# Side-chain substitutions in a minibinder against CutA

The target is CutA, a divalent-cation tolerance protein from Sphingomonadaceae. Its binding site lies mainly along a helix bearing both acidic and basic side chains, with contributions from a strand and nearby loops. The binder is a helical protein of 93 residues.

Target sequence: MSSVAIMAHKAANNDVAVIYAVFPTAGEGHDVCRKLLSEGLIACANRFPMVISHFRWEGEIEAKEEHPVLFKTSPAKAEAAMQRIAALHRYKVPAVLRLSSEGALPAYAEWVASETA

Starting binder: GNYTLEEALEVVDEVVEELDEEMGSGPLKSELEVQDFAYNFIDRLSRKNEGLEDFLYDKNIDLADMLIEKLEEYRESGDHKRAVREVIEEIFN

Structure prediction before any mutation:
């Protein structure tokens, strides 16, 4: 791939930021999705079925039910979306992760950009 | 929209009754229990009547916050049905 092609690929506004978070209840995940959509901070979200989270806490390995959400937004809005998710989250230090991507379907990225403008 | 206040109250009464049966009726013991009740209400409402849940959120994006605040006001009495009804009445106003 030529240098120009590589730069064009990286410079294309075809990127979508994906944010992953988990919530203690399905209702909280639902509420956060509705608020971020109404505020124009995300274009869509996928709420997943309940998962069992395994983690270490105070020297013990524990498990609990959590409710994952994948949020899709423009790169320009990703930081604001993460901050808003954290502010709305019941936990003081919630798991809120931005996932790397190498690109997205151009029409989808354009739609995401338009919904978060 | 598509809902009268009476229609909405009938549905939400059923949701509260189901939650009271599952979580126990009477005073909620902490801020965490108040939050749990409010979020479980939203989740159960969305599964029982997605259209009404959409309608309420469209009317007031702060639905969850209103529920938490009102349920906190009624925490000592444990009158969850009255708390939820007052939120719904406020949204329809």
């Amino acid at each position: 791939m030529s240098s120009v092609a590589i730069m064009a690929h990286k410079a294309a506004n075809n990127d979508v930021a994906v944010i992953y978070a988990v919530f203690p209840t399905a209702g909280e995940g639902h509420d956060v999705c509705r608020k971020l959509l109404s505020e124009g901070l995300i274009a869509c979200a996928n709420r997943f079925p309940m998962v069992i989270s395994h983690f270490r806490w105070e020297g013990e390995i524990e498990a609990k039910e959590e409710h994952p959400v994948l949020f899709k937004t423009s790169p320009a809005k990703a930081e604001a979306a993460m901050q808003r998710i954290a502010a709305l989250h019941r936990y003081k230090v919630p798991a809120v992760l931005r996932l790397s991507s190498e690109g997205a379907l151009p029409a989808y990225a354009e739609w995401v950009a338009s919904e978060t403008a | 929209g598509n809902y009268t206040l009476e229609e909405a109250l009938e549905v939400v009464d059923e949701v509260v009754e189901e939650l009271d049966e599952e979580m126990g009726s009477g005073p909620l013991k902490s801020e965490l229990e108040v939050q749990d009740f409010a979020y479980n209400f939203i989740d159960r409402l969305s599964r029982k009547n997605e259209g009404l849940e959409d309608f309420l959120y469209d009317k007031n994006i702060d639905l969850a916050d209103m529920l938490i605040e009102k349920l906190e006001e009624y925490r000592e009495s444990g009158d969850h049905k009255r708390a939820v009804r007052e939120v719904i009445e406020e949204i329809f106003n």

All structures and statements about binding here are computed predictions, untested by experiment. Each round alters the baseline, meaning the best design so far, and is judged against it. Substitutions always refer to the binder.

## Round 1: Y57N

Y57N is expected to give a much weaker binder. Tyr57, in binder helix 3, rests against the target's His30 and Arg34 and hydrogen bonds to its Asp31. With asparagine there, no reliable binding arrangement emerges. The shorter amide probably cannot supply the ring's combination of reach and packing surface.

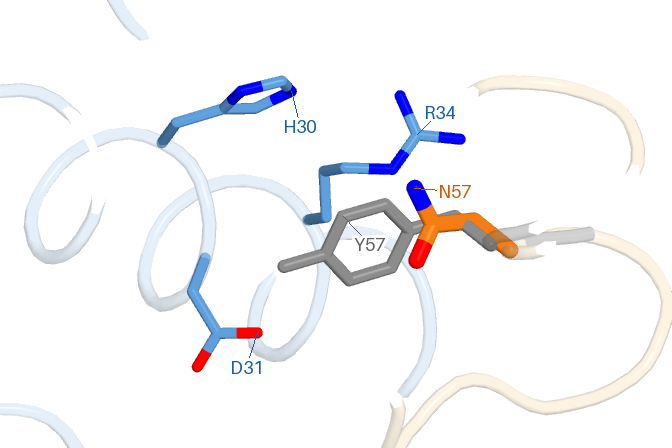
Y57N beside target His30, Asp31 and Arg34, with the old side chain in gray, the new one in orange and target residues in blue. In every panel, a dashed line is a polar contact in that particular model; the description keeps to bonds found in a majority of the models.

## Round 2: E69D + A83L

A much weaker binder is predicted for E69D + A83L. Neither Glu69 in binder helix 4 nor Ala83 in helix 5 makes a lasting contact with CutA, yet the variant cannot be placed on the target with confidence. The contacts do not explain this, although either substitution might disturb the binder's own fold.

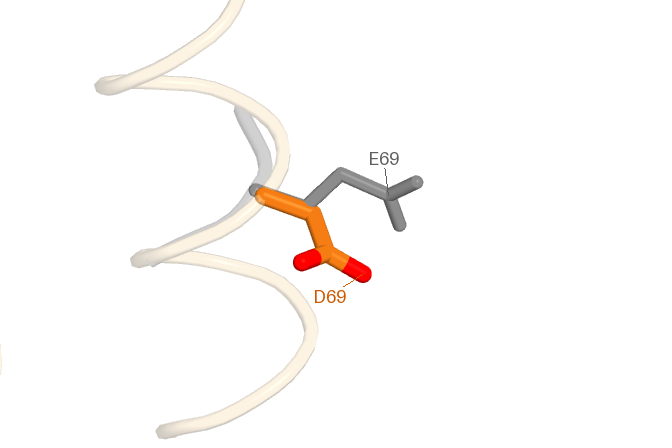
E69D, with the variant superimposed on the baseline's pose and no target residue near enough to draw.

## Round 3: Y57H

Y57H is expected to make the design a far weaker binder. Histidine keeps an aromatic ring and can hydrogen bond, but the binder's placement becomes uncertain. Together with the asparagine result, this suggests that tyrosine's length and hydroxyl matter for reaching target Asp31 while lying against His30 and Arg34.

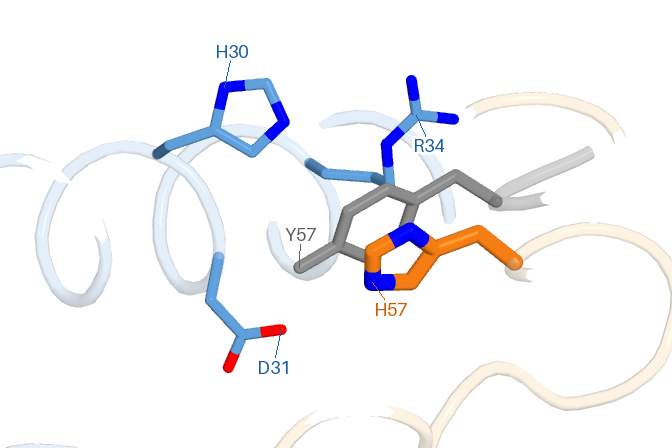
Y57H with target His30, Asp31 and Arg34.

## Round 4: S46E

S46E is expected to yield a stronger binder and is carried forward. Ser46, in binder helix 2, has no consistent partner on the target, whereas glutamate forms a salt bridge with target Arg47. Its extra length and negative charge appear to extend the interface onto CutA's strand.

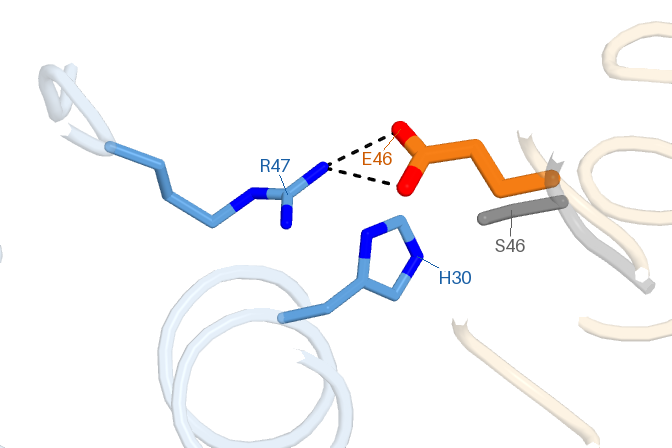
S46E with target His30 and Arg47.

## Round 5: Y39L

With Y39L, the design is expected to be a much weaker binder. Tyr39 in binder helix 2 lies across target Gly27, Glu28 and Asp31, and the leucine variant finds no well-defined position on CutA. Glycine leaves a helix's backbone exposed, and a flat ring probably covers that patch better than a branched side chain.

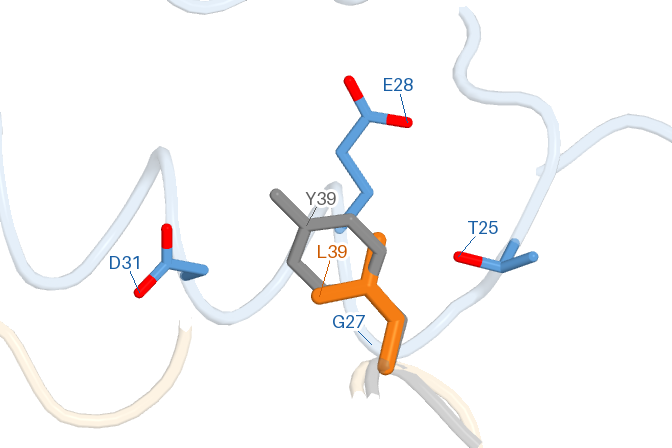
Y39L overlaid on the baseline's pose, with target Thr25, Gly27, Glu28 and Asp31.

## Round 6: D65W

The prediction for D65W is a weaker binder. Asp65 in binder helix 4 forms a salt bridge with target Lys35, while tryptophan makes no persistent contact. The substitution seems to give up a charge pair without gaining any packing from the added bulk.

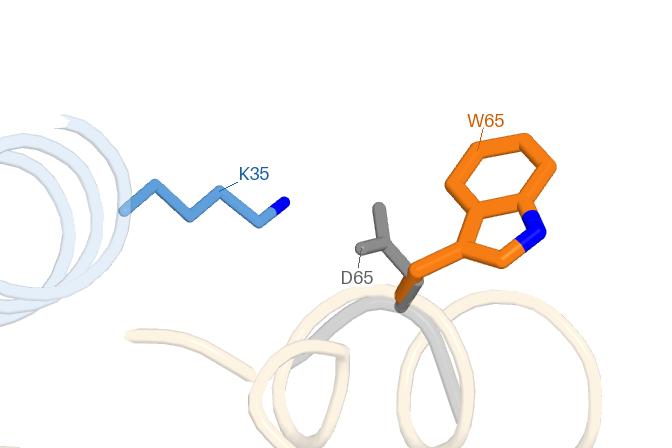
D65W with target Lys35.

## Round 7: Q35K + I68M

Q35K + I68M is expected to be a weaker binder. Position 35 in binder helix 2 only grazes target Arg90, whether as glutamine or lysine, and position 68 in helix 4 has no regular target contact in either form. A positive charge near the arginine may be unfavorable, but its effect cannot be separated from the methionine's.

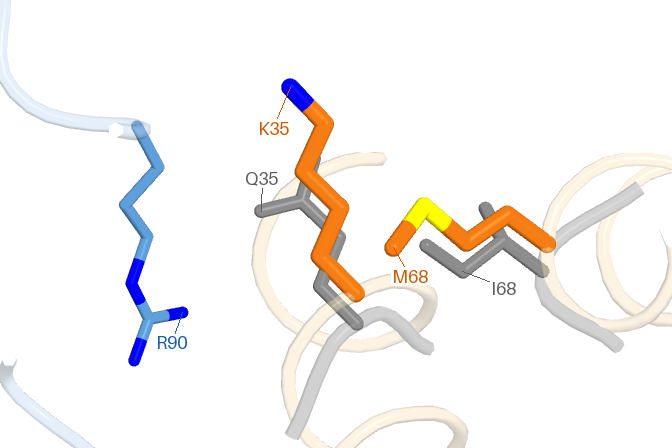
Q35K + I68M with target Arg90.

## Round 8: Q35L + E53L

A stronger binder is expected from Q35L + E53L, and both substitutions join S46E in the baseline. Binder Leu35, like the glutamine, just brushes target Arg90. In binder helix 3, Leu53 keeps the glutamate's packing against target His30 but gives up its hydrogen bond to that residue and its salt bridge to Arg34.

Binder Tyr57 also loses packing against target His30 and Asp31, and binder Asp58 loses its bridge to target Arg34. These losses do not account for the gain. Leucine's preference for helices might contribute, but neither substitution can be credited alone.

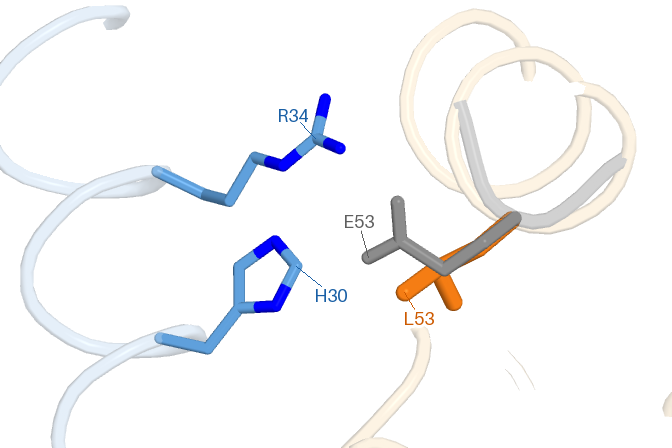
E53L with target His30 and Arg34.

## Round 9: L32E

L32E is predicted to give a stronger binder and enters the baseline. Both side chains, in binder helix 2, make only glancing contact with target Arg90, and binder Leu53 now eases away from target His30. No new contact explains the result, though longer-range attraction between the glutamate and the arginine is plausible.

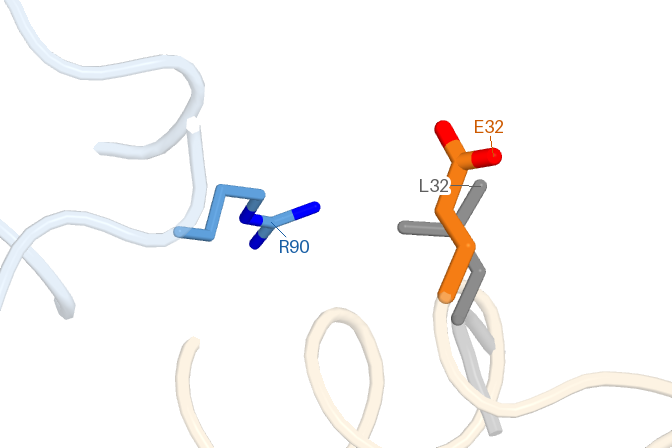
L32E with target Arg90.

## Round 10: L53Y

The L53Y variant is expected to be a far weaker binder. Where binder Leu53 skims target His30, tyrosine packs against target Arg34, and binder Asp58 regains its salt bridge with that arginine. The added contacts leave the decline unexplained, and show that a busier interface need not be a better one.

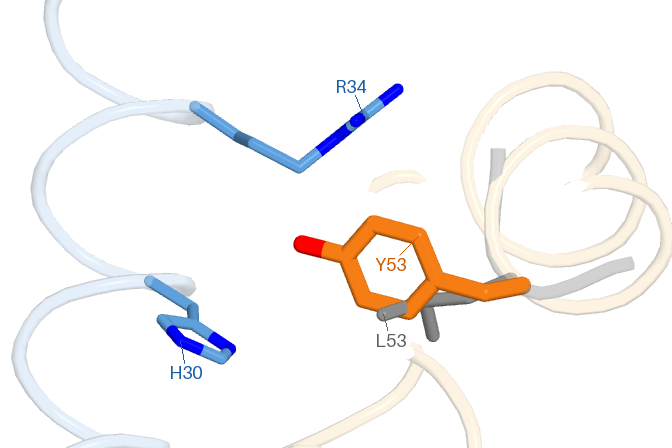
L53Y with target His30 and Arg34.

## Round 11: L53K

For L53K, a much weaker binder is expected. The lysine lies against target His30 and hydrogen bonds to it, and binder Asp58 again pairs with target Arg34. However, the lysine also brings its positive charge close to that arginine, and repulsion may outweigh the gains.

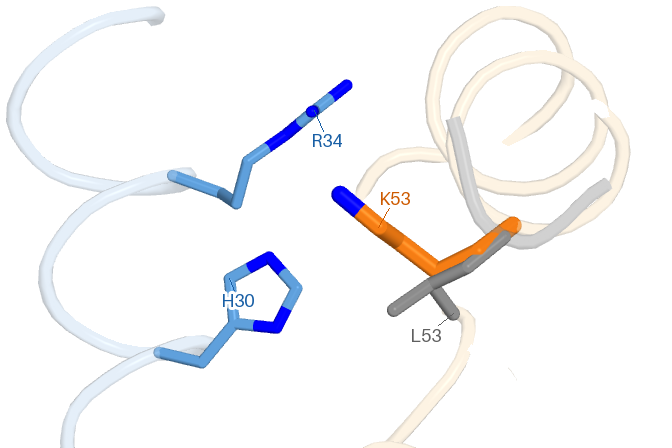
L53K with target His30 and Arg34.

## Round 12: E32R + I61E

E32R + I61E is expected to produce a much weaker binder. Ile61, in a binder loop, nestles against target Arg34, Lys35 and Ser38, whereas glutamate offers only a hydrogen bond to Ser38. Binder Arg32 stays at the fringe of target Arg90, now with the same charge.

Lost packing and repulsion could each contribute. New packing by binder Ile42 against target Gly27 and His30, and by binder Leu53 against the same histidine, does not compensate.

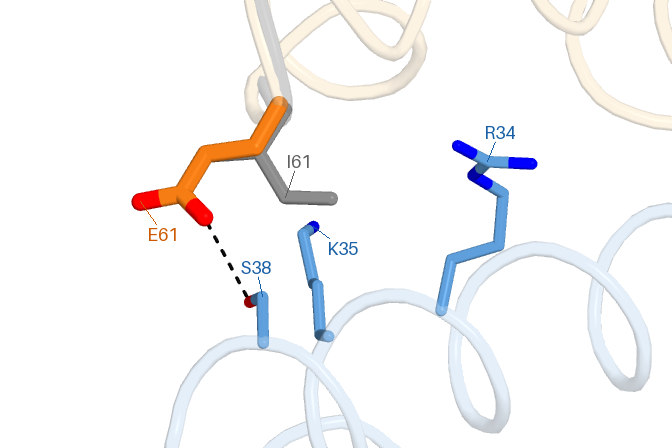
I61E with target Arg34, Lys35 and Ser38.

## Round 13: D43L + L53S

A far weaker binder is the prediction for D43L + L53S. Asp43 in binder helix 2 sits against target Ala26, while leucine only brushes target Ala26, Gly27 and Arg47. Binder Ser53 loses the leucine's light contact with target His30. Both positions loosen, so either could be responsible.

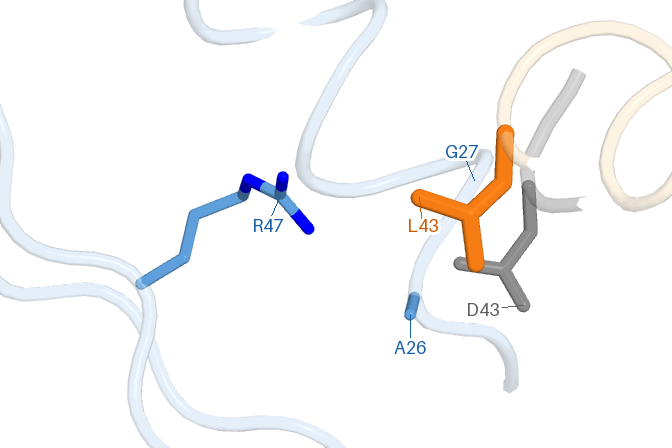
D43L with target Ala26, Gly27 and Arg47.

## Round 14: A64E + D65L

With A64E + D65L, a much weaker binder is expected. Ala64 in binder helix 4 fits against target Asp31. Glutamate still packs there and bridges to target Lys35, but puts its negative charge beside the aspartate's. Meanwhile, binder Leu65 cannot keep the original bridge to target Lys35, and binder Ile61 loses its packing on that lysine. The new charge pair probably does not repay these combined costs.

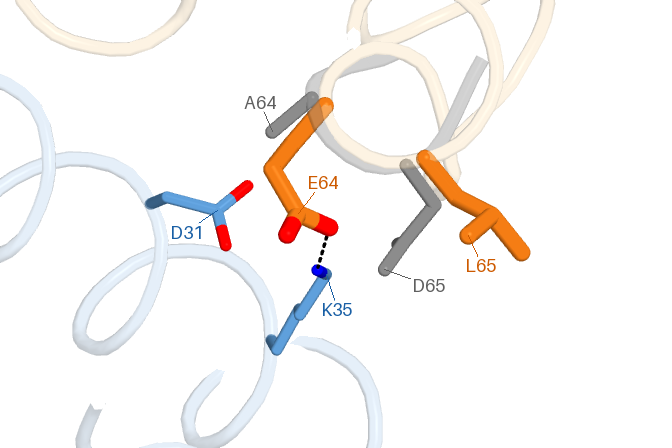
A64E + D65L with target Asp31 and Lys35.

## Round 15: L35E + D43M

L35E + D43M is expected to be a weaker binder. In the present baseline, binder Leu35 packs against target Arg90. Glu35 forms a salt bridge there instead, as does binder Glu32, while binder Met43 spreads over target Ala26, Gly27 and His30.

Binder Tyr57 gains packing on target His30, but binder Glu46 loses its hydrogen bond and packing there, and binder Asp65 approaches the like charge of target Asp31. Methionine may be displacing Glu46, although the paired substitutions leave the cause open.

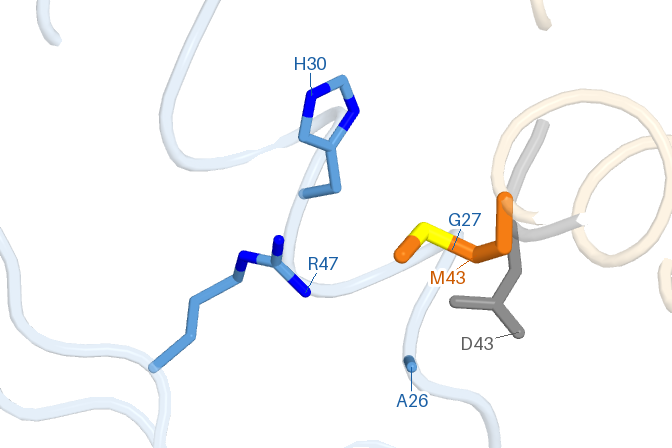
D43M with target Ala26, Gly27, His30 and Arg47.

## Round 16: D36L + E46D

The expected result of D36L + E46D is a much weaker binder. Replacing Asp36 in binder helix 2 trades a salt bridge with target Arg90 for a faint contact with target Thr25. Binder Asp46 still pairs with target Arg47 and packs against His30, but lacks the longer glutamate's hydrogen bond to the histidine. Either loss may matter, despite added packing between binder Tyr57 and target Asp31.

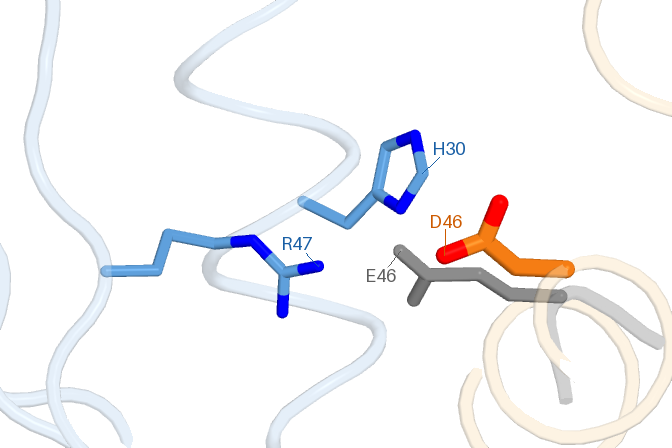
E46D with target His30 and Arg47.

## Round 17: F41L

F41L is expected to leave binding about the same, and the baseline keeps Phe41. Neither side chain at this position in binder helix 2 engages the target steadily, which fits the neutral result. Binder Asp65 moves near target Asp31 with no evident penalty.

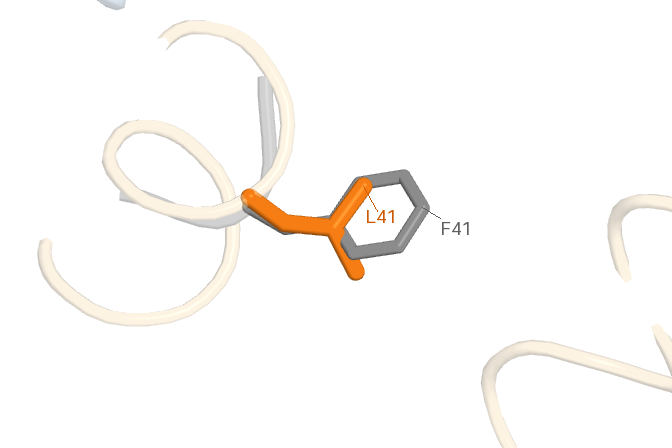
F41L, with no target residue close enough to show.

## Round 18: Y39T

Y39T is predicted to make a far weaker binder. Without the binder's ring over target Gly27, Glu28 and Asp31, no dependable model of the complex results. Small, polar threonine fares like hydrophobic leucine, suggesting that this patch needs tyrosine's broad, flat shape.

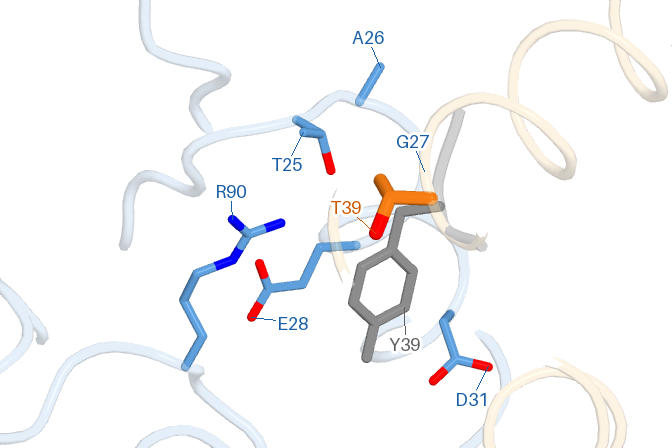
Y39T overlaid on the baseline's pose, with target Thr25, Ala26, Gly27, Glu28, Asp31 and Arg90.

## Round 19: D43P + E46D

D43P + E46D is expected to be a much weaker binder. Proline shifts the packing of binder position 43 from target Ala26 to Gly27 and, lacking a backbone amide hydrogen, may distort helix 2. Binder Asp46 still lies against target His30 but has neither the hydrogen bond to it nor the bridge to Arg47. Binder Ile42 gains packing on that histidine, and binder Asp65 nears target Asp31. The cost cannot be assigned to one substitution.

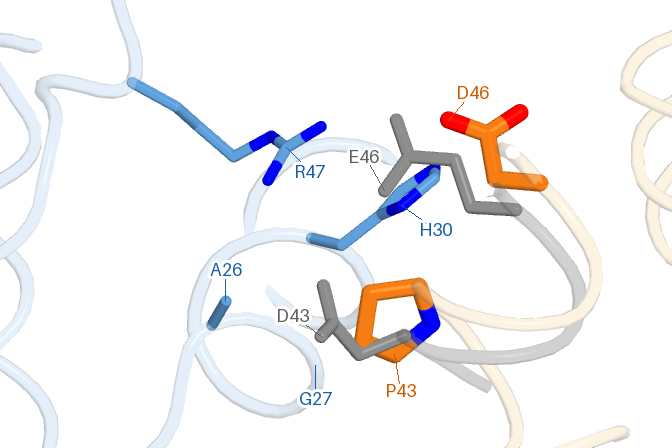
D43P + E46D with target Ala26, Gly27, His30 and Arg47.

## The resulting design

The best design is the baseline from round 9, carrying L32E + Q35L + S46E + E53L. It has a confidently modelled interface and is expected to be a much stronger binder than the starting design.

Final binder: GNYTLEEALEVVDEVVEELDEEMGSGPLKSEEEVLDFAYNFIDRLERKNEGLLDFLYDKNIDLADMLIEKLEEYRESGDHKRAVREVIEEIFN

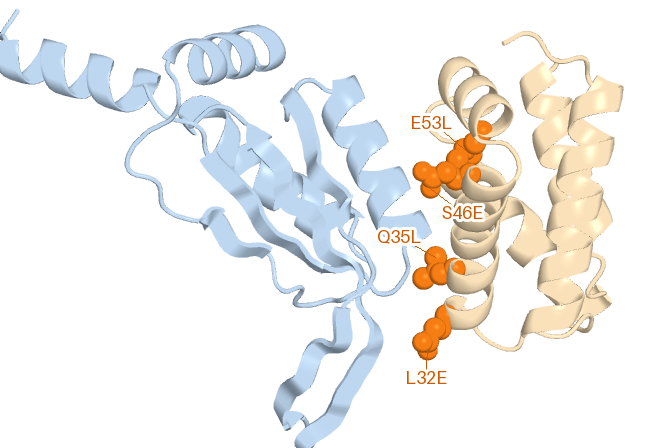
The whole final complex, with the target in pale blue, the binder in pale orange and side chains that differ from the start as orange spheres.

## What CutA wants from a binder

The predictions favor tyrosines against the target helix. Binder Tyr39 covers target Gly27, Glu28 and Asp31, while binder Tyr57 hydrogen bonds to target Asp31 and leans on Arg34. Every replacement tried at either position leaves the binder's placement uncertain.

Around them, the favored design matches acidic side chains to CutA's basic ones: binder Glu46 to target Arg47, Asp65 to Lys35, Asp36 to Arg90 and Asp54 to Arg34. Single substitutions support Glu46, which also hydrogen bonds to target His30, as well as the binder's Asp65 and peripheral Glu32. Binder Asp36 is tested only in a pair, and Asp54 is untested.

The remaining packing comes from the binder's hydrophobic Leu35 and Ile61, compact Asp43 and small Ala64, though the evidence for each rests on paired substitutions. At binder position 53, leucine is preferred to tyrosine or lysine despite making little contact.

The predictions argue against shrinking the tyrosines or exchanging the binder's Asp65 for hydrophobic bulk. More tentatively, they disfavor positive charge near target Arg34 or Arg90, an acid at binder position 64 beside target Asp31, and proline within binder helix 2.